# Designing a nanobody against a Nocardia DUF6968 protein

The target was a DUF6968 domain-containing protein from Nocardia.

Target sequence: MTSIDLNDYGEFGDPIATRELISGETGGPVVVDIGAPRPHPAGWVCPYRITGIGSEPITRGVPGVDSMQALQDAVLIVGDVLASTGHPVTFHGGEPGLRRLSDR

Starting nanobody, numbered sequentially along the chain: QVQLVESGGGLVQAGGSLRLSCAASGITSFILATAWYRQDPGKQRALVARILYDDLTFYDDSVKGRFTISRDNAKNTVHLQMNSLKPEDTAVYYCNARLSGPGGGYWGQGTQVTVSS

The predicted pose of the binder on its target:
């Protein structure tokens, strides 16, 4: 009733989707992984993981009312996280190509 | 029904502070993000600050170091602490909440912030 631990989703597992980006700061890889959505007390949770920004991976679970919603929202959240870190990234020399929560 | 109610706006002299609050009610799903936007006359709303469901925060460069967004989950309230205010900060400030699920986003009615020189 107080809070649900969205990061309590078990192991990340094999990613179901990956985007490899290039850091504009280091020239090294920034990797976005989307994990499989799975059942959770919150309904469903879709984990994402971003490696290559800072010293530790960013790994979080994104909630949804069903597996499709959790997946869709996880991809949008990653877009916002990347844009908001202030860490420049490119995909094949251009924009990262990820929509964000505020996009239509 | 989801409602967002802003408060805390007003008139303040340059160098002063204001604390905006956005109280949410009628919430039936997870709030993925809450943000403060500003609108200048004749312009589109521009992002000022955002806080994600996991407390990651984001700020427009013009307010970094001066504004702080925070969330009080017990009260379903998000705050914007606005310090070292400048006349350029004068605008209508809107709270926006993005919820999980179809439909997605909700806006408050806005609160005026006026900073006199």
């Amino acid at each position: 009733m107080t809070s649900i631990d969205l990061n309590d989703y078990g192991e990340f597992g094999d990613p179901i989707a990956t985007r490899e980006l290039i850091s504009g700061e280091t020239g090294g890889p920034v990797v976005v992984d989307i994990g499989a959505p799975r059942p959770h007390p919150a309904g469903w949770v879709c984990p994402y993981r971003i490696t290559g920004i800072g010293s530790e991976p960013i790994t979080r679970g994104v909630p949804g009312v069903d597996s499709m919603q959790a997946l869709q929202d996880a991809v949008l959240i990653v877009g916002d996280v990347l844009a908001s870190t202030g860490h420049p990234v490119t995909f094949h020399g251009g924009e990262p190509g990820l929509r964000r929560l505020s996009d239509r | 029904q989801v409602q967002l109610v802003e408060s805390g706006g007003g008139l303040v002299q340059a160098g002063g502070s204001l604390r905006l609050s956005c109280a949410a009610s009628g919430i039936t799903s997870f709030i993925l993000a809450t943000a403060w936007y500003r609108q200048d006359p004749g312009k589109q709303r521009a992002l000022v600050a955002r806080i994600l469901y996991d407390d990651l925060t984001f700020y427009d460069d013009s307010v970094k170091g001066r504004f702080t967004i925070s969330r009080d989950n017990a009260k379903n309230t998000v705050h914007l602490q606005m310090n070292s205010l400048k006349p350029e900060d004068t605008a209508v400030y809107y709270c926006n909440a993005r919820l999980s699920g179809p439909g997605g986003g909700y806006w408050g009615q806005g609160t005026q912030v006026t900073v006199s020189s």

All structures and binding outcomes here are computer predictions rather than measurements.

Variant 1. In our calculations, Leu32Tyr was predicted to weaken binding greatly. In the starting design, Leu32 in the binder's CDR1 loop rested against the target's Pro63 and Asp73. With tyrosine there, the nanobody could not be placed reliably on the target, perhaps because the ring needed more room than the site offered. Leucine stayed.

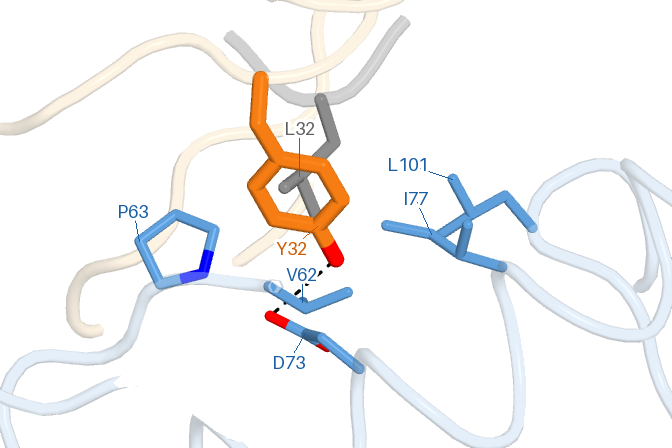
Leu32Tyr, with the old side chain in gray, the new one in orange, and target residues including Pro63, Asp73 and Ile77 in blue. The close-ups each come from a single predicted structure, whose polar contacts are dashed; a bond that most other predictions lack is treated as absent in the text.

Variant 2. The Leu32Trp + Arg98Phe variant was predicted to lose much of its affinity and was dropped. Besides enlarging position 32, it removed a CDR3 arginine that touched the target's Leu101 and hydrogen-bonded to its backbone. No dependable binding arrangement emerged, and the effects of the two substitutions could not be separated.

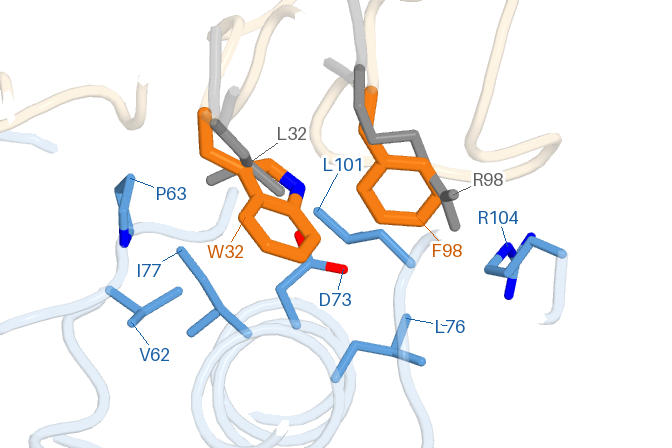
Leu32Trp + Arg98Phe, with target residues including Pro63, Asp73, Leu101 and Arg104.

Variant 3. With Leu32Val, the nanobody was expected to bind about equally well. The smaller valine lay against the target's Ile77 instead of Pro63 and Asp73, while the binder's Ser100 picked up contact with Pro63. These exchanges apparently balanced out, and the starting design remained the best so far.

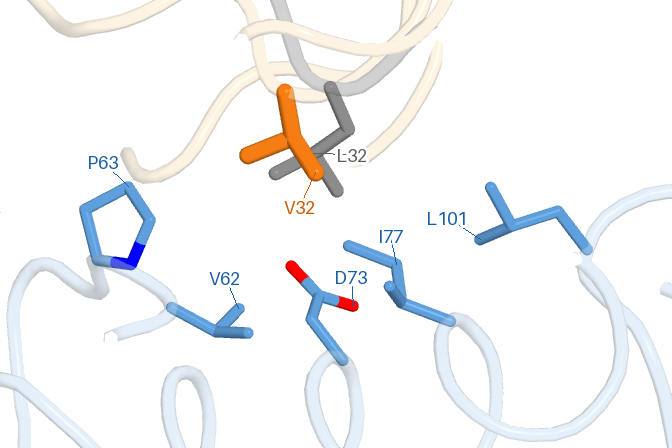
Leu32Val beside the target's Val62, Pro63, Asp73, Ile77 and Leu101.

Variant 4. Carrying Ser100Tyr, the modelled complex appeared far less stable than the starting one. The small CDR3 serine had formed a hydrogen bond with the target's Asp73, whereas the tyrosine variant found no convincing fit. Both side chains have a hydroxyl, so bulk was the likelier problem. Serine was kept.

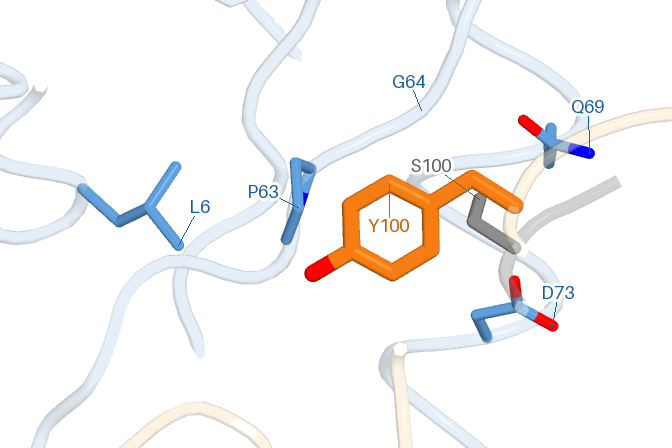
Ser100Tyr, with target residues including Pro63, Gly64, Gln69 and Asp73.

Variant 5. Leu32Asp was predicted to weaken binding sharply and was discarded. The model gave no trustworthy complex to inspect. Aspartate is no bulkier than leucine, but it would bring a negative charge close to the target's Asp73, making repulsion and the cost of burying that charge plausible explanations.

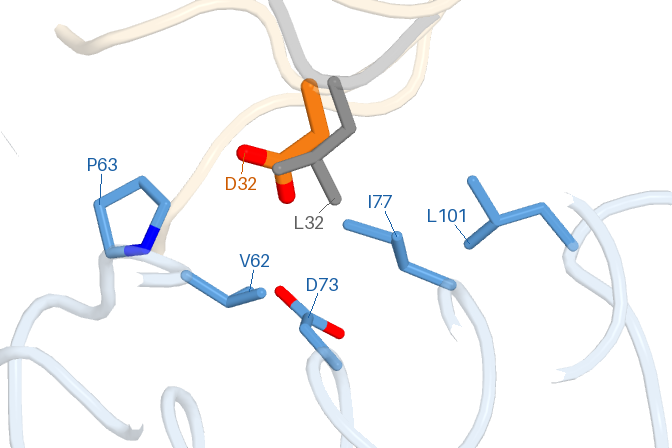
Leu32Asp, with the target's Val62, Pro63, Asp73, Ile77 and Leu101.

Variant 6. The Leu32Asn variant was predicted to keep roughly the starting affinity and was not adopted. Asparagine touched the target's Pro63 and Ile77 and hydrogen-bonded to Asp73 and the Pro63 backbone. Those bonds may only have repaid the cost of pulling an amide out of water. Since asparagine resembles aspartate in shape, the comparison pointed to charge as aspartate's problem.

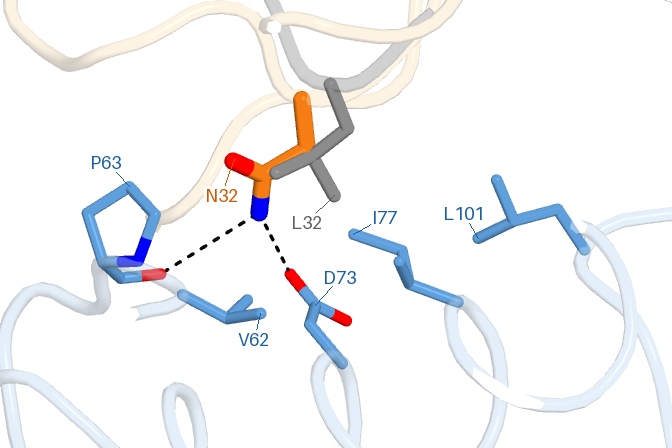
Leu32Asn among target residues including Pro63, Asp73 and Ile77.

Variant 7. With Phe58Tyr in CDR2, the nanobody was expected to bind about as well as before. Phenylalanine had leaned on Val81 and Ser84 of a target helix, and tyrosine met Ala83 and Ser84. The added hydroxyl gained no hydrogen bond to the target, and the starting design stayed in place.

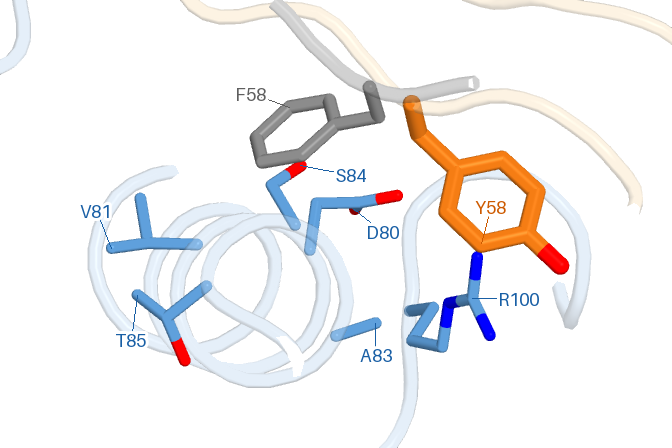
Phe58Tyr, with target residues including Val81, Ala83, Ser84 and Arg100.

Variant 8. Carrying Asp54Trp, the modelled complex appeared more stable, and this became the best design so far. The CDR2 aspartate had formed a salt bridge with the target's Arg60. Tryptophan gave up that charge pair but still lay against Arg60, and it also reached the target's Ile77 and Val81. Covering this hydrophobic patch was probably worth more than the salt bridge.

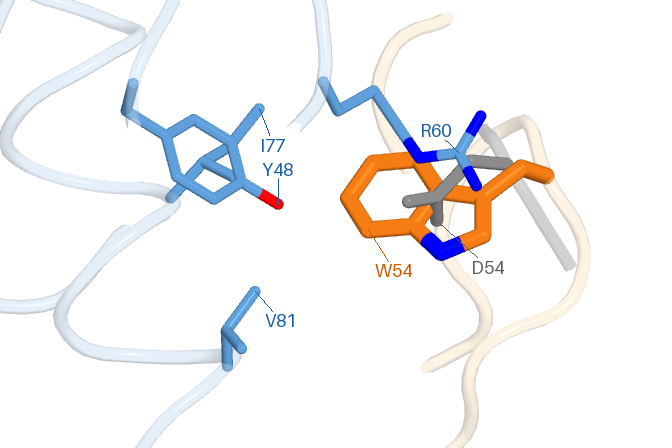
Asp54Trp beside the target's Tyr48, Arg60, Ile77 and Val81.

Variant 9. Added to that design, Gly101Leu was predicted to weaken binding, so glycine stayed. This CDR3 position had only grazed the target's Val65 and Gln69, and leucine merely brushed Gln69. Meanwhile, a backbone hydrogen bond between the binder's Ser100 and the target's Val65 disappeared. Glycine may allow a loop shape that larger residues disturb.

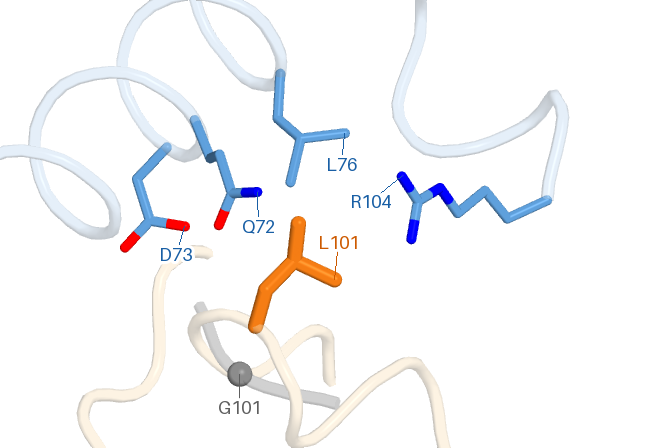
Gly101Leu, with the old binder laid onto the new pose and the target's Gln72, Asp73, Leu76 and Arg104 shown.

Variant 10. The Leu52Tyr + Phe58Glu variant was predicted to gain affinity, and both CDR2 substitutions were carried forward alongside Trp54. Leu52 had hardly reached the target, whereas tyrosine pressed against its Asp80 and hydrogen-bonded to it. Glu58 gave up phenylalanine's packing with the target's Ala83 and Arg100 and sat near the like-charged Asp80. The binder's Arg50 lost its salbridge to Asp80 but also escaped a close approach to the positive Arg100. The new hydrogen bond was a plausible benefit, though neither substitution was tested alone.

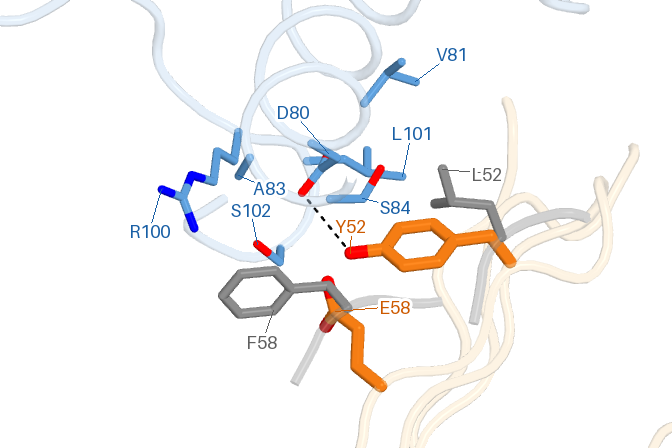
Leu52Tyr + Phe58Glu, with target residues including Asp80, Ala83, Arg100 and Leu101.

Variant 11. With Tyr53Met + Gly101Met, the nanobody was expected to bind far worse, and neither was kept. In CDR2, Met53 still touched the target's Leu6 and Pro63 but lost tyrosine's contact with Arg60 and its hydrogen bond to the Gly61 backbone. The binder's Met101 made backbone hydrogen bonds to the target's Gln69 and Asp73, and the whole nanobody shifted. Either substitution, or both, could have caused the loss.

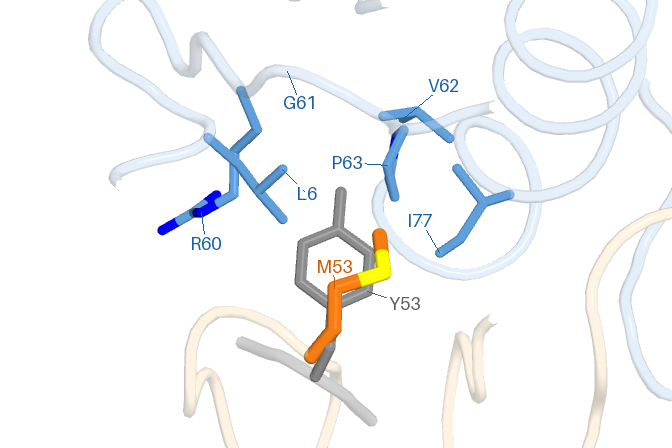
Tyr53Met, with target residues including Leu6, Arg60, Gly61 and Pro63.

Variant 12. Carrying Trp54Arg, the modelled complex appeared far less stable than the best design so far, which was retained. Tryptophan had covered the target's Arg60, Ile77 and Val81, while arginine left the binding arrangement uncertain. A positive side chain probably suited neither the positive Arg60 nor its hydrophobic neighbours.

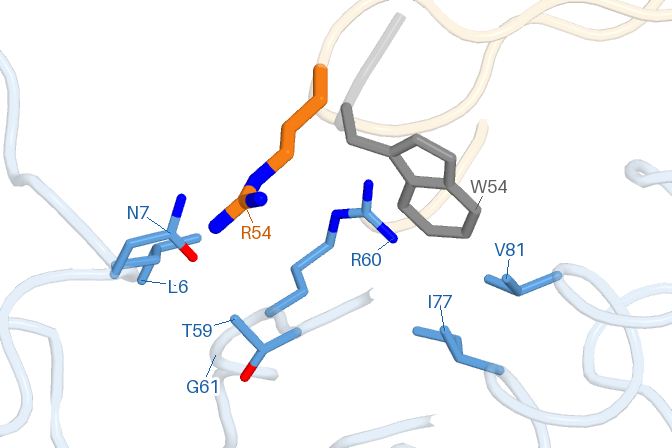
Trp54Arg laid onto the earlier design's pose, with target residues including Arg60, Ile77 and Val81.

Variant 13. Trp54Phe was predicted to leave binding essentially unchanged. Phenylalanine touched the same target residues as tryptophan: Arg60, Ile77 and Val81. This suggested that an aromatic, hydrophobic face mattered more than tryptophan's extra size or ring nitrogen. With no clear gain, tryptophan stayed.

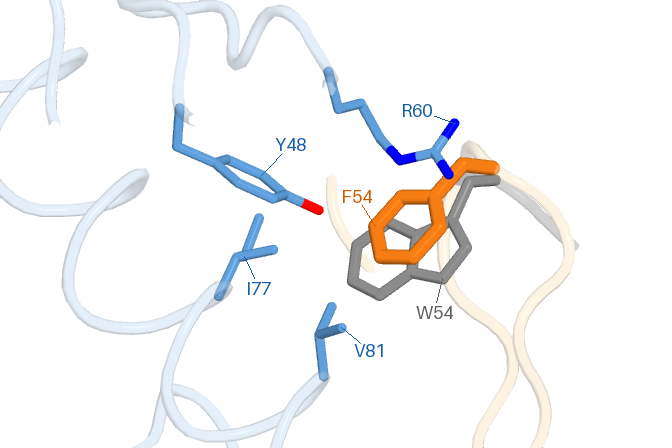
Trp54Phe beside the target's Tyr48, Arg60, Ile77 and Val81.

Variant 14. The Tyr52His variant was predicted to lose a great deal of affinity and was set aside. Histidine still touched the target's Asp80 but no longer hydrogen-bonded to it. The shorter side chain presumably could not put a donor where the tyrosine hydroxyl had been, which supported an important role for that bond in this design.

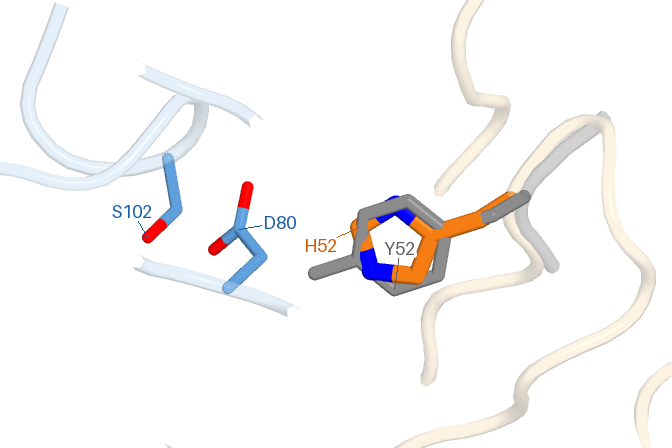
Tyr52His beside the target's Asp80 and Ser102.

Variant 15. With Arg98Thr, the nanobody was expected to bind better, giving a new best design so far. Threonine kept contact with the target's Leu101 without arginine's hydrogen bond to its backbone, and the backbone of the binder's Leu99 gained a hydrogen bond to the target's Arg104. Removing a long, positive side chain may have let Arg104 approach CDR3.

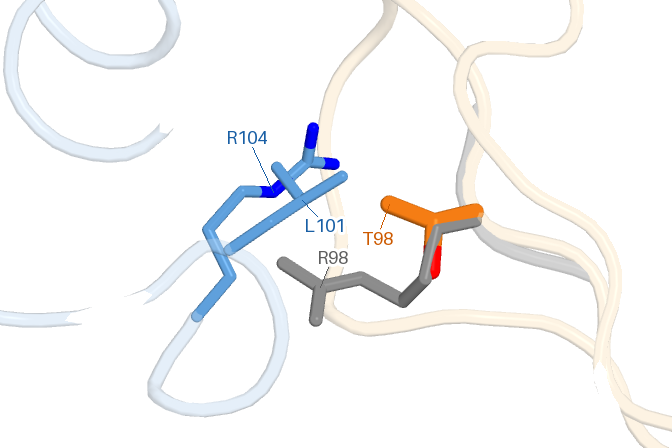
Arg98Thr beside the target's Leu101 and Arg104.

Variant 16. Carrying Trp54Asp, a return to the original residue, the modelled complex appeared less stable than the best design so far. The salt bridge with the target's Arg60 came back, but position 54 no longer covered Ile77 and Val81. The binder's Tyr52, Tyr53 and Leu56 picked up contacts with that patch, apparently without making up the difference. Tryptophan was retained.

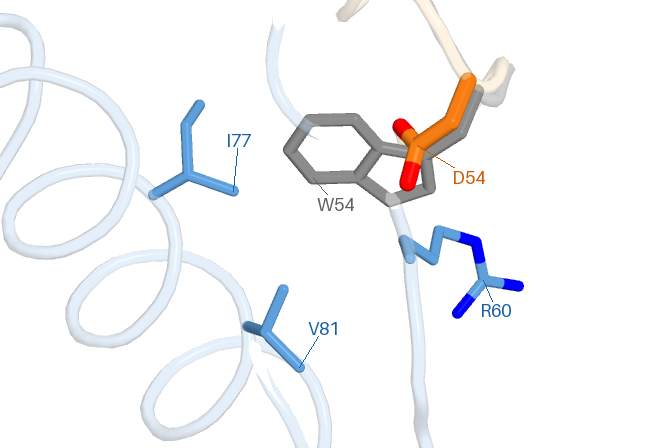
Trp54Asp beside the target's Arg60, Ile77 and Val81.

Variant 17. In our calculations, Trp54Glu was predicted to weaken binding greatly and was rejected. Glutamate lay against the target's Arg60 and formed a salt bridge with it, yet also lost Ile77 and Val81. Charge pairing again seemed a poor replacement for an aromatic ring, although the contacts did not explain why glutamate fared worse than aspartate.

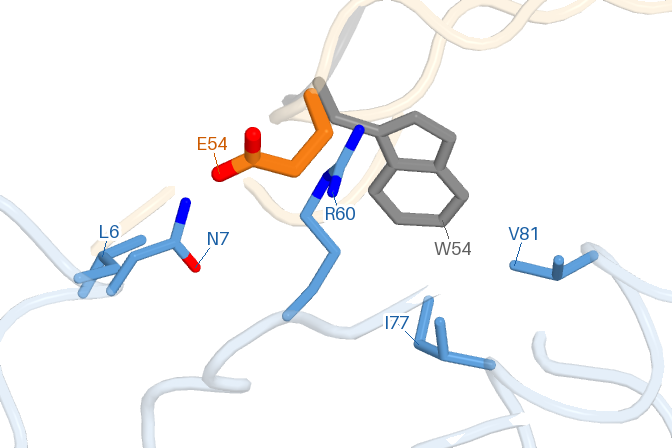
Trp54Glu, with the target's Leu6, Asn7, Arg60, Ile77 and Val81.

Variant 18. The Ser100Arg variant was predicted to lose much of its affinity, so serine stayed. In the best design so far, Ser100 nestled against the target's Pro63 and shared a backbone hydrogen bond with Val65. Arginine, like tyrosine earlier, yielded no reliable complex, suggesting that this close approach left little room for a large side chain.

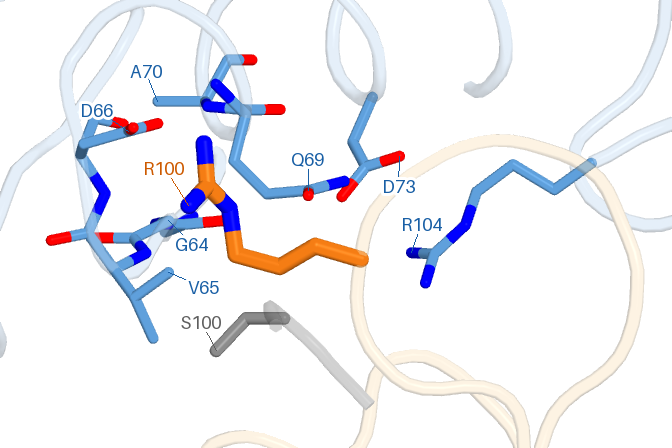
Ser100Arg laid onto the earlier design's pose, with target residues including Pro63, Val65 and Asp73.

Variant 19. With Gly103Asn, the nanobody was expected to bind about equally well. This CDR3 glycine had no consistent contact with the target, and asparagine only skimmed the target's Arg104. The position seemed too peripheral for the substitution to matter, and glycine was kept.

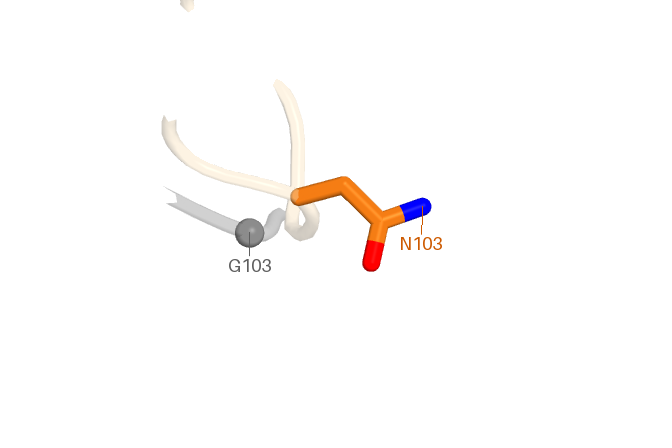
Gly103Asn, with no target residue close enough to be drawn.

The best design overall was variant 15, which carried Leu52Tyr + Asp54Trp + Phe58Glu + Arg98Thr. It was predicted to bind far better than the starting nanobody, and its interface was modelled with confidence.

Final sequence: QVQLVESGGGLVQAGGSLRLSCAASGITSFILATAWYRQDPGKQRALVARIYYWDLTEYDDSVKGRFTISRDNAKNTVHLQMNSLKPEDTAVYYCNATLSGPGGGYWGQGTQVTVSS

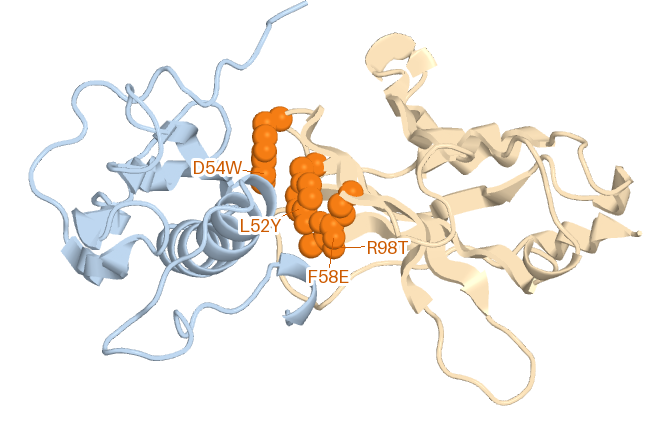
The whole final complex, with the target in pale blue, the binder in pale orange and the side chains that differ from the start as orange spheres.

For this target, the predictions favored an aromatic CDR2. Binder position 54 did best with tryptophan or phenylalanine across the target's Arg60, Ile77 and Val81, and position 52 with a tyrosine hydrogen-bonded to Asp80. The binder's Tyr53 contacted the target's Leu6, Arg60 and Pro63 and bonded to the Gly61 backbone, while its Glu58 formed a salt bridge with the target's Arg100 in the final model, despite remaining near Asp80. The individual contributions of Tyr53 and Glu58 were never isolated.

Elsewhere, the predictions favored compact, uncharged side chains. Leucine, valine or asparagine suited binder position 32, near the target's Pro63 and Asp73. In CDR3, threonine at 98, serine at 100 and glycine at 101 went with a loop backbone that hydrogen-bonded to the target's Val65 and Arg104. The choices to avoid, by the same predictions, were a charged residue at 54, histidine at 52, a large ring or negative charge at 32, and bulky side chains at 100 or 101.